# Side-chain substitutions in a minibinder against a PIN family toxin

The target is a putative PIN family toxin component of a toxin-antitoxin system from Alicyclobacillus.

Target sequence: MKVVLDTNVFISGLLMPKSVPGRIVQAWKNSQYTLVMSEALLNEIERVLNYPKIQRRLHWESERVKQYVSLLRFYSELVSIEETLISIPRELLRDEKDYPILATYISGQANWLVSGDEHFQDTRRQYSICTPSEFLKEIGI

Starting binder sequence: NSDDDVEYFQFSVKDKNGNDGFAALNVENGKITGFAPIGEADEEDIYIEAFKELKKQGRPDLVEQLKKILPEEYEEVKKYLQ

Predicted complex (target, then binder):
Amino acid sequence: MKVVLDTNVFISGLLMPKSVPGRIVQAWKNSQYTLVMSEALLNEIERVLNYPKIQRRLHWESERVKQYVSLLRFYSELVSIEETLISIPRELLRDEKDYPILATYISGQANWLVSGDEHFQDTRRQYSICTPSEFLKEIGI
Amino acid sequence: NSDDDVEYFQFSVKDKNGNDGFAALNVENGKITGFAPIGEADEEDIYIEAFKELKKQGRPDLVEQLKKILPEEYEEVKKYLQ
């Protein structure tokens, strides 16, 4: 099973390991699904992990952020999204930051896109989008 | 008791400068177990959105708990809450 996680779901899971998104990240660490990624999503994760407030919450330093992003890149199915981004209708999503996430889902042929964003849920007719809570029920946790 | 009593809330906000903010809240058995503001938005605007949205969703129990977790932050933003 191949899954794309909204960047905010992934970061929330790192910050709160026992939470709903934390259990989703743990399931990935336990090899219960394949995490699909793109360079755009990895760059966004790295940018957020370099916020001082996030580093203080995680007790991380910048070198550990680099190491973690490298590990994430290595253990994910990495896909190119350039052609897919061009093909997505400009008015399909209300938030520009969501286009790389959807493009990663399409390019990777993922089974699920996990996001709590209401505007993302408006596209569920075309795409297999679920909330973090729905995804946990789907995988039986 | 069960692991099934976990609730998860998330809130998106744009601050007055157009910067994106995100807040995540985890609740176990009616008790806040985690709160994580994320993003470039002014933290004040993120806190305002979290309090407003919890009130809108009919969760005064969680509003009161969040006040106790963020007492100084609540005092700074309470004038913007209705």
């Amino acid at each position: 099973m191949k899954v794309v996680l909204d960047t905010n779901v992934f970061i929330s899971g790192l910050l709160m390991p026992k939470s709903v998104p934390g259990r989703i990240v743990q399931a990935w660490k336990n090899s219960q699904y394949t995490l699909v990624m793109s360079e755009a999503l990895l760059n966004e994760i790295e940018r957020v992990l370099n916020y001082p407030k996030i580093q203080r919450r995680l007790h991380w330093e910048s070198e550990r952020v680099k190491q973690y992003v490298s590990l994430l890149r290595f253990y994910s199915e990495l896909v190119s999204i350039e052609e897919t981004l061009i093909s997505i209708p400009r008015e399909l999503l209300r938030d520009e930051k969501d286009y790389p996430i959807l493009a990663t889902y399409i390019s990777g042929q993922a089974n699920w896109l996990v996001s709590g964003d209401e505007h993302f849920q408006d596209t569920r007719r075309q795409y297999s989008i679920c909330t973090p809570s729905e995804f946990l029920k789907e995988i039986g946790i | 008791n069960s692991d099934d009593d976990v609730e998860y809330f998330q809130f998106s906000v744009k601050d007055k400068n157009g910067n994106d903010g995100f807040a995540a809240l985890n609740v176990e058995n009616g008790k806040i177990t985690g709160f994580a503001p994320i993003g470039e938005a002014d933290e004040e605007d993120i806190y305002i959105e979290a309090f407003k949205e919890l009130k809108k969703q009919g969760r005064p129990d969680l509003v009161e708990q969040l006040k106790k977790i963020l007492p100084e932050e609540y005092e700074e933003v309470k004038k913007y809450l209705q």

Every complex described here was modeled, and every binding outcome is a prediction from those models, not a measurement.

## Round 1

The binder received glutamate in place of Gln10 and alanine in place of Gly34, and predicted binding was stronger than for the starting design. On the first strand, Gln10 had rested against target Gly116, whereas Glu10 lay against target Asn8 and hydrogen-bonded to it, despite the like charge of target Asp6 nearby. On the third strand, alanine's methyl group turned a glancing contact with target Met16 into a fuller one, although binder Ala36 lost touch with target Leu15. Either substitution could account for the gain. Both entered the parent, the best design so far and the basis for the next round.

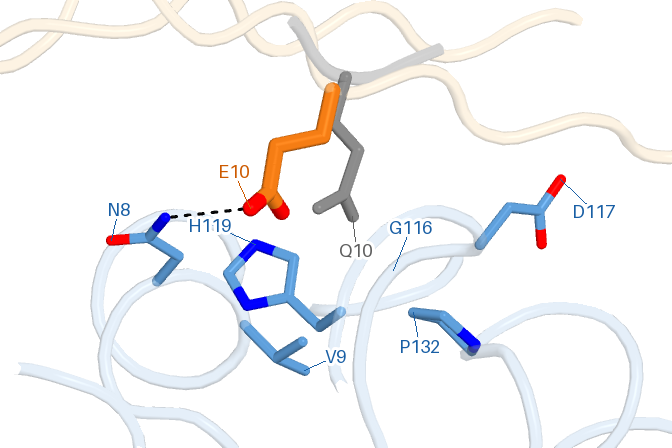
Glutamate in place of Gln10, with the old side chain gray, the new one orange, and target Asn8, Val9, Gly116, Asp117, His119 and Pro132 blue. Dashes in these pictures mark polar contacts in a single prediction; the description keeps to bonds found in a majority of the models.

## Round 2

With serine in place of Asn26 and proline in place of Phe35, the design was predicted to bind far worse than the parent. On the second strand, Asn26 had touched target Ser19 and hydrogen-bonded to the backbone of target Val20, while Phe35, on the third, grazed target Met16. The variant could not be placed reliably on the target and was dropped. Serine may be too short for that hydrogen bond, and proline often disrupts strands, but their effects were not separated.

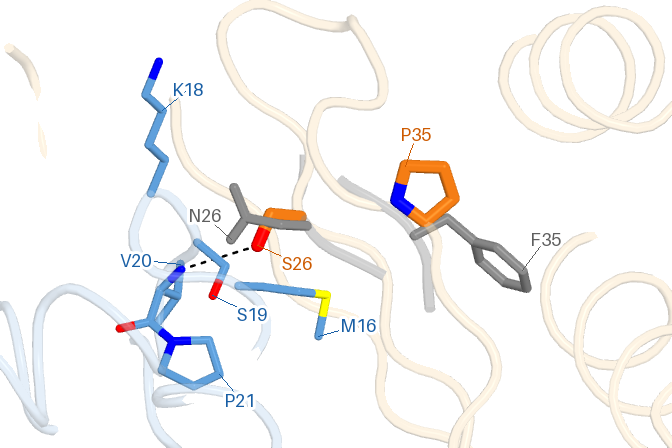
Serine in place of Asn26 and proline in place of Phe35, with target Met16, Lys18, Ser19, Val20 and Pro21.

## Round 3

Glutamate in place of Asp20, on the binder's second strand, was computed to be favorable. Both acids formed a salt bridge with target Lys97, and the longer one also approached the like charge of target Asp95. Its extra methylene may have let it reach the lysine more comfortably, though the contacts show no obvious gain. Glu20 was carried forward.

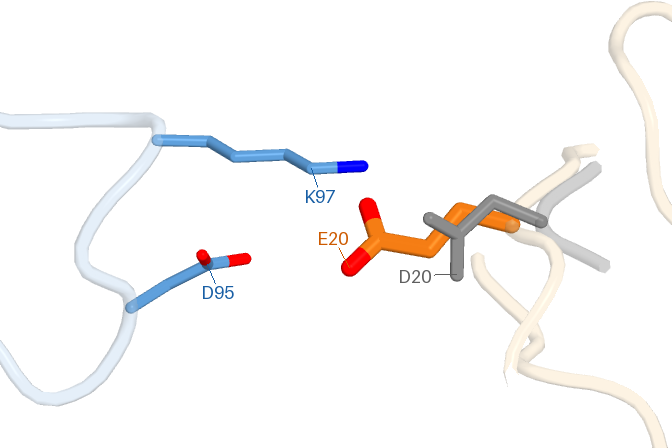
Glutamate in place of Asp20, with target Asp95 and Lys97.

## Round 4

Tyrosine in place of Phe22 sent computed binding sharply down. The phenylalanine ring, on the binder's second strand, had leaned against target Asn8, but the variant had no dependable bound arrangement. The added hydroxyl may have been hard to accommodate in this particular parent, although there were no new contacts to confirm that. Phe22 stayed.

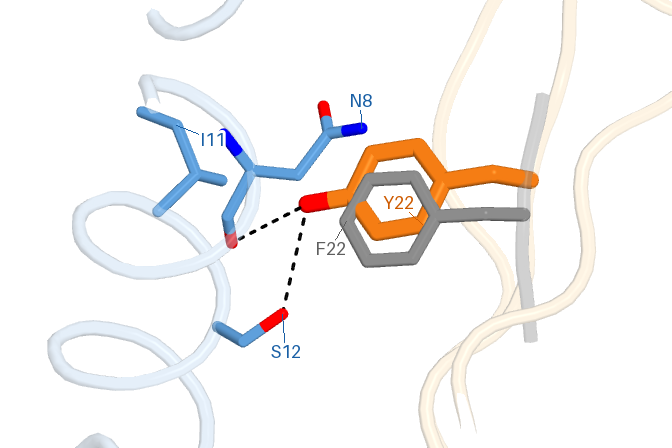
Tyrosine in place of Phe22, with target Asn8, Ile11 and Ser12.

## Round 5

With leucine in place of Val6, on the first strand, the binder was predicted to bind better. Valine had sat against target Val20, while leucine brushed target Val20, Arg23, Ser133 and Leu136. Elsewhere, binder Glu10 lost its hydrogen bond and close contact with target Asn8. Leucine's longer reach may suit this partly nonpolar patch, though such light contacts are a thin explanation. Leu6 joined the parent.

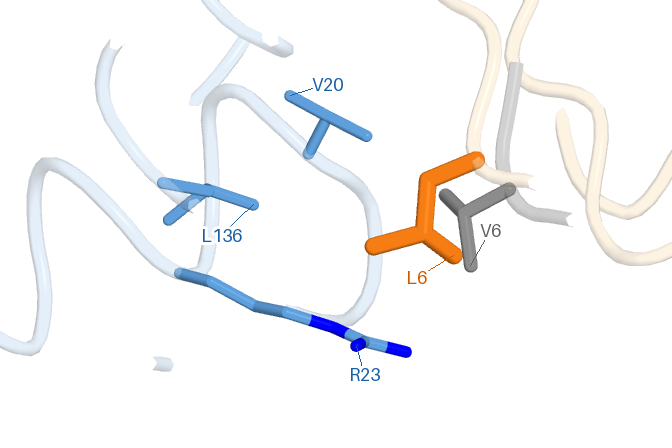
Leucine in place of Val6, with target Val20, Arg23 and Leu136.

## Round 6

Tyrosine in place of Phe22 was combined with aspartate in place of Glu40, and predicted binding was much weaker. In the parent, Phe22 touched target Asn8, while the loop residue Glu40 formed a salt bridge with target Arg47 and lay against target Tyr51, hydrogen-bonding to it. No trustworthy complex emerged, and the pair was discarded. The tyrosine alone had already produced a similar loss, so the aspartate need not have contributed.

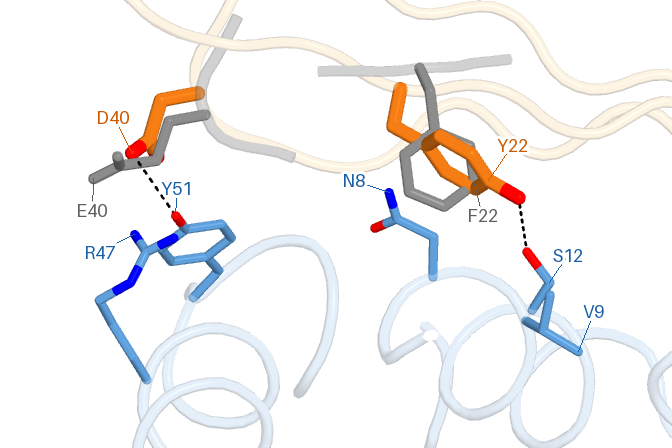
Tyrosine in place of Phe22 and aspartate in place of Glu40, with target Asn8, Val9, Ser12, Arg47 and Tyr51.

## Round 7

Tyrosine in place of Phe22, now alone on the parent carrying Leu6, was computed to be strongly unfavorable. Where phenylalanine had met target Asn8, tyrosine again left the binder's placement uncertain. Aspartate at binder position 40 was therefore not required for a large loss, and the parent was unchanged.

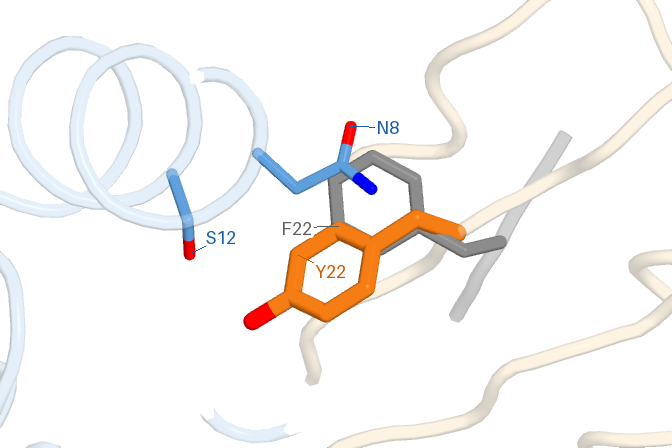
Tyrosine in place of Phe22, with target Asn8 and Ser12.

## Round 8

The binder took tyrosine in place of Leu6 and threonine in place of Ser12, both on its first strand, and computed binding went far down. Tyr6 pressed more fully than leucine against target Val20, Arg23 and Leu136, and hydrogen-bonded to that arginine. Binder Ser12 had grazed target His119, and Thr12 also skimmed target Asn8 and Asp117. Binder Glu10 regained its hydrogen bond and close contact with target Asn8, but binder Glu40 lost its salt bridge to target Arg47.

The added bulk may have shifted the binder's seating, but the contacts do not explain so large a loss. Neither substitution was kept.

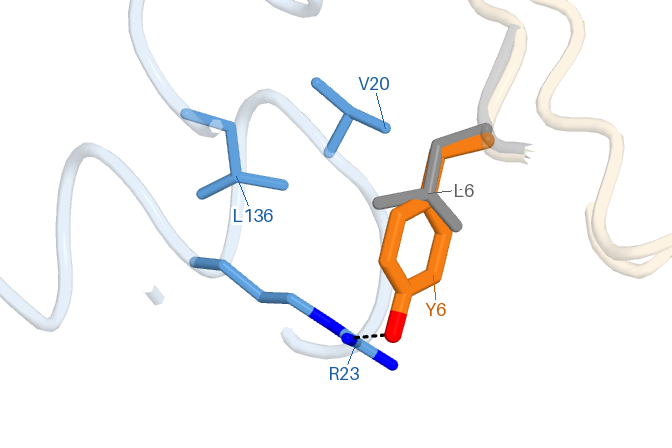
Tyrosine in place of Leu6, with target Val20, Arg23 and Leu136.

## Round 9

Phenylalanine in place of Leu70, in a binder loop, made predicted binding much weaker. Neither residue had lasting contact with the target, so the interface offers no direct explanation. The larger, rigid ring might have disturbed the binder's own fold. Leu70 was retained.

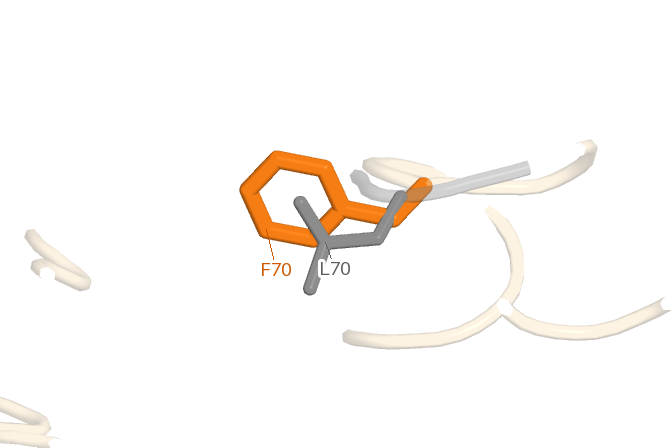
Phenylalanine in place of Leu70, with no target residue near enough to draw.

## Round 10

Methionine in place of Ala23, on the binder's second strand, was computed to be favorable. Neither side chain engaged the target consistently, and neighboring Ala24 lost its contact with target Met16. Side chains alternate between the faces of a strand, so methionine may have filled space within the binder, an inference the target contacts cannot confirm. Met23 was carried forward.

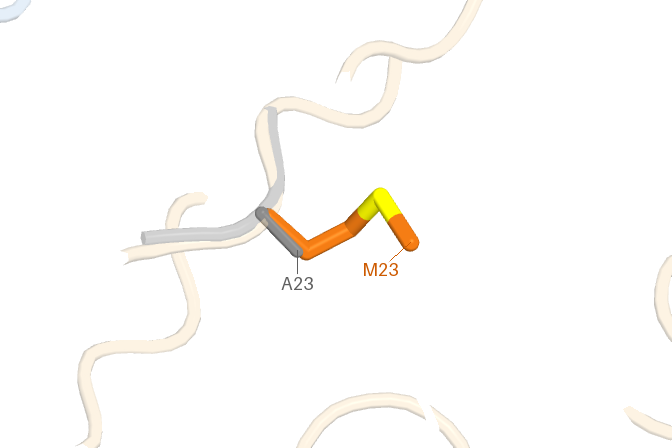
Methionine in place of Ala23, with no target residue close enough to show.

## Round 11

With aspartate in place of Glu40, predicted binding was essentially unchanged. In this parent, Glu40 only rested against target Tyr51. Asp40 kept that contact and added a hydrogen bond to the tyrosine and a salt bridge with target Arg47. Such polar pairings compete with water, which may be why they brought no net benefit. The parent kept Glu40.

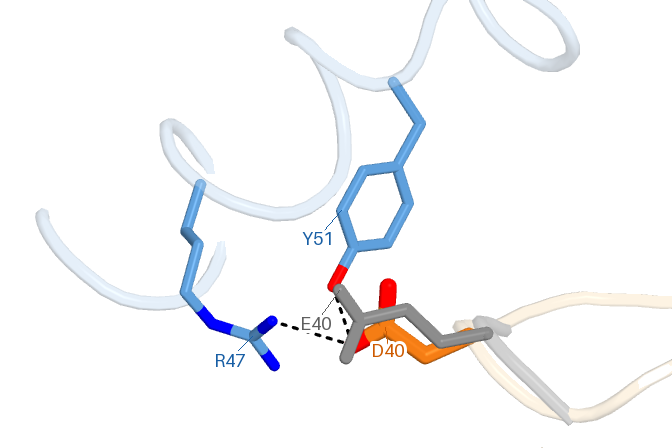
Aspartate in place of Glu40, with target Arg47 and Tyr51.

## Round 12

Isoleucine in place of Val77, in the binder's third helix, left computed binding about level. Neither residue made a persistent target contact, and this small change between branched nonpolar side chains was apparently tolerated. It was not adopted.

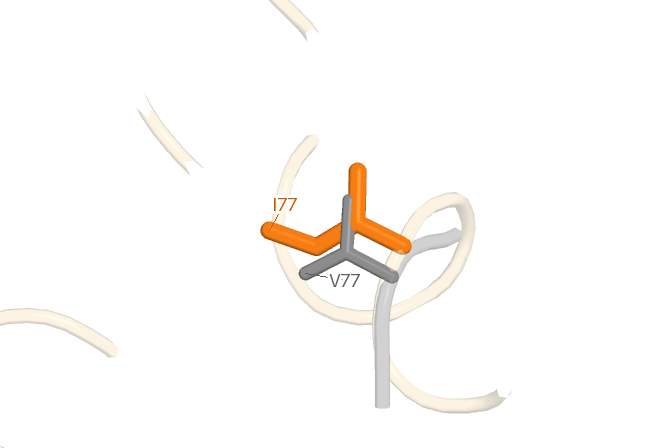
Isoleucine in place of Val77, with no target residue within drawing range.

## Round 13

With phenylalanine in place of Glu10, the design was predicted to bind far worse. Glu10 had only light contacts with target Asn8, Val9 and Gly116 in this parent, yet the variant found no convincing position on the target. A bulky ring without hydrogen-bonding groups probably suits this largely polar site poorly. Glu10 remained.

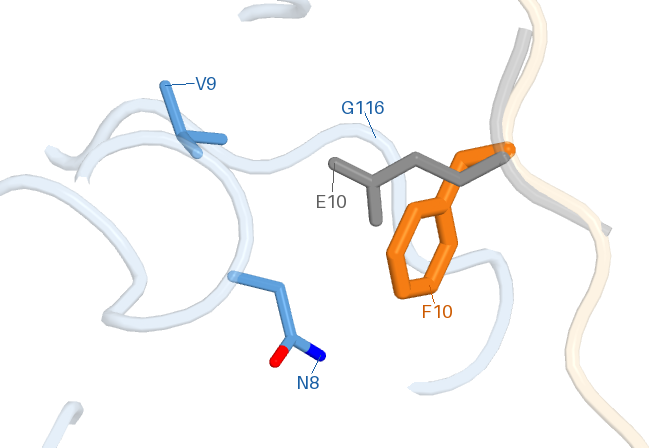
Phenylalanine in place of Glu10, with target Asn8, Val9 and Gly116.

## Round 14

Tyrosine in place of Phe35 and isoleucine in place of Pro37 were introduced on the third strand, and computed binding went up. Phe35 had brushed target Met16 and Arg57, while Pro37 made a backbone hydrogen bond to that arginine. Afterward, the backbone of Tyr35 made the bond, Ile37 lightly touched target Ile54, and binder Ala36 settled against target Leu15 and Met16.

Removing proline may have let the strand lie closer to this nonpolar surface, but neither substitution was tested alone. Both entered the parent.

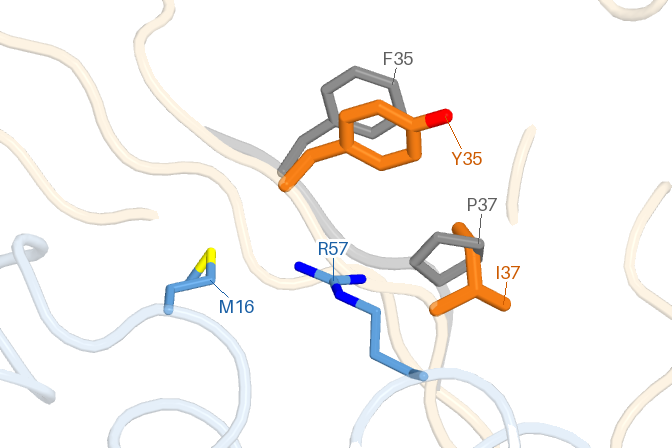
Tyrosine in place of Phe35 and isoleucine in place of Pro37, with target Met16 and Arg57.

## Round 15

Isoleucine in place of Leu6, together with aspartate in place of Glu28, weakened predicted binding. Both original residues had engaged target Arg23, Leu6 by lying against it and Glu28, on the second strand, through a salt bridge. Ile6 met target Val20 instead, and the shorter Asp28 held no regular target contact. Releasing the arginine plausibly caused the loss, though each substitution's share is unknown. Both were set aside.

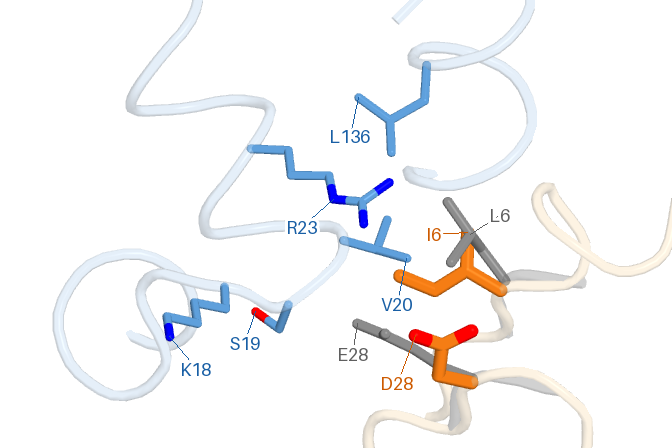
Isoleucine in place of Leu6 and aspartate in place of Glu28, with target Lys18, Ser19, Val20, Arg23 and Leu136.

## Round 16

Tyrosine in place of Phe22 was computed to be roughly neutral on the current parent. The ring kept its contact with target Asn8 and added hydrogen bonds to that residue's backbone and to target Ser12. Since round 7, the binder had acquired Met23, Tyr35 and Ile37, which may have altered the fit enough to admit the hydroxyl. With no predicted gain, Phe22 stayed.

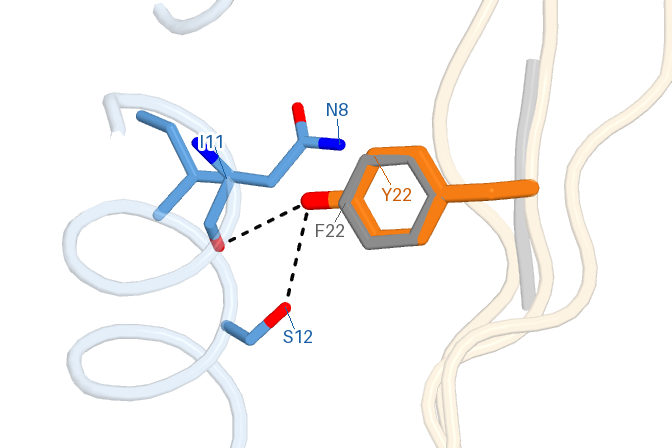
Tyrosine in place of Phe22, alongside target Asn8, Ile11 and Ser12.

## Round 17

With lysine in place of Glu28, computed binding went down. The salt bridge with target Arg23 gave way to two neighboring positive charges, and binder Glu10 lost its hydrogen bond to target Asn8. Attraction turning into repulsion is the likely cause. Taken with round 15, this suggests that the position favors an acid long enough to reach the arginine, and Glu28 was kept.

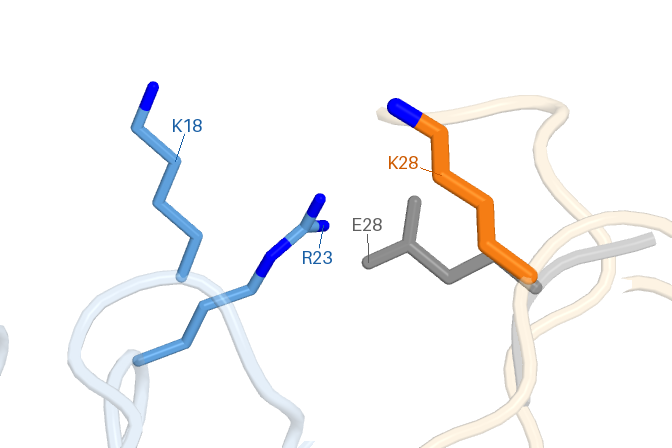
Lysine in place of Glu28, with target Lys18 and Arg23.

## Round 18

Phenylalanine in place of Glu10 was paired with isoleucine in place of Val63, and predicted binding was far weaker. Phe10 lay against target Asn8 but could not reproduce glutamate's hydrogen bond, and binder Phe22 lost its own contact with that asparagine. Position 63, in the binder's second helix, had no sustained target contact before or after. Round 13 makes phenylalanine the likelier cause, perhaps through crowding around target Asn8. Neither substitution was retained.

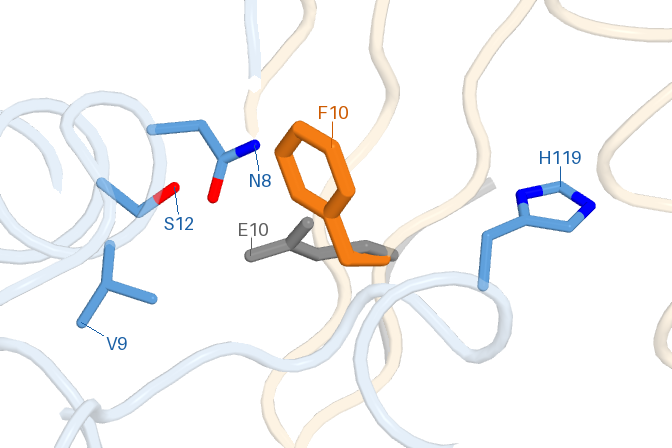
Phenylalanine in place of Glu10, with target Asn8, Val9, Ser12 and His119.

## The final design

The best design overall was the parent established in round 14, predicted to bind far better than the starting binder. It differed from the start by carrying Leu6, Glu10, Glu20, Met23, Ala34, Tyr35 and Ile37.

Final binder sequence: NSDDDLEYFEFSVKDKNGNEGFMALNVENGKITAYAIIGEADEEDIYIEAFKELKKQGRPDLVEQLKKILPEEYEEVKKYLQ

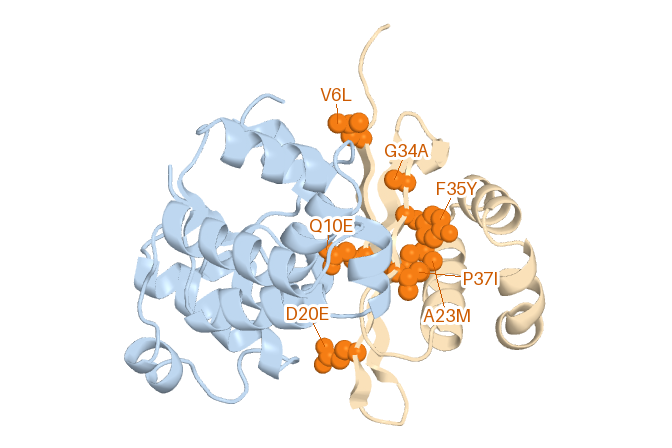
The whole final complex, with the target pale blue, the binder pale orange, and side chains that differ from the start as orange spheres.

## What this target wants from a binder

The predictions favor a sheet that matches both polar and nonpolar patches. Around target Asn8, they favor a hydrogen-bonding glutamate at binder position 10 and an aromatic ring at 22, where phenylalanine was more dependable than tyrosine. Target Arg23 was best served by leucine at binder position 6 and glutamate at 28. Glutamate was also preferred to aspartate at binder position 20, although its salt bridge was absent from the final model.

On the third strand, the favored design set nonpolar Ala34, Ala36 and Ile38 against the patch formed by target Ile11, Leu15, Met16 and Ile54, while the backbone of binder Tyr35 hydrogen-bonded to target Arg57. Binder Asn26 bonded to the backbone of target Val20, and either acid at binder position 40 served beside target Tyr51. Binder Tyr8 covered target Val20, Pro21 and Pro132 and hydrogen-bonded to target Ser12, and binder Glu43 paired with target Lys53. Binder positions 8, 36, 38 and 43 were never varied, so their importance is inferred from contacts alone.

The predictions argue against giving the binder phenylalanine at 10 or 70, or lysine at 28. They also disfavor three combinations whose members were not tested separately: serine at 26 with proline at 35, tyrosine at 6 with threonine at 12, and isoleucine at 6 with aspartate at 28. Away from direct target contact, they favor keeping binder Met23 and Leu70, possibly because these support the fold that presents the sheet.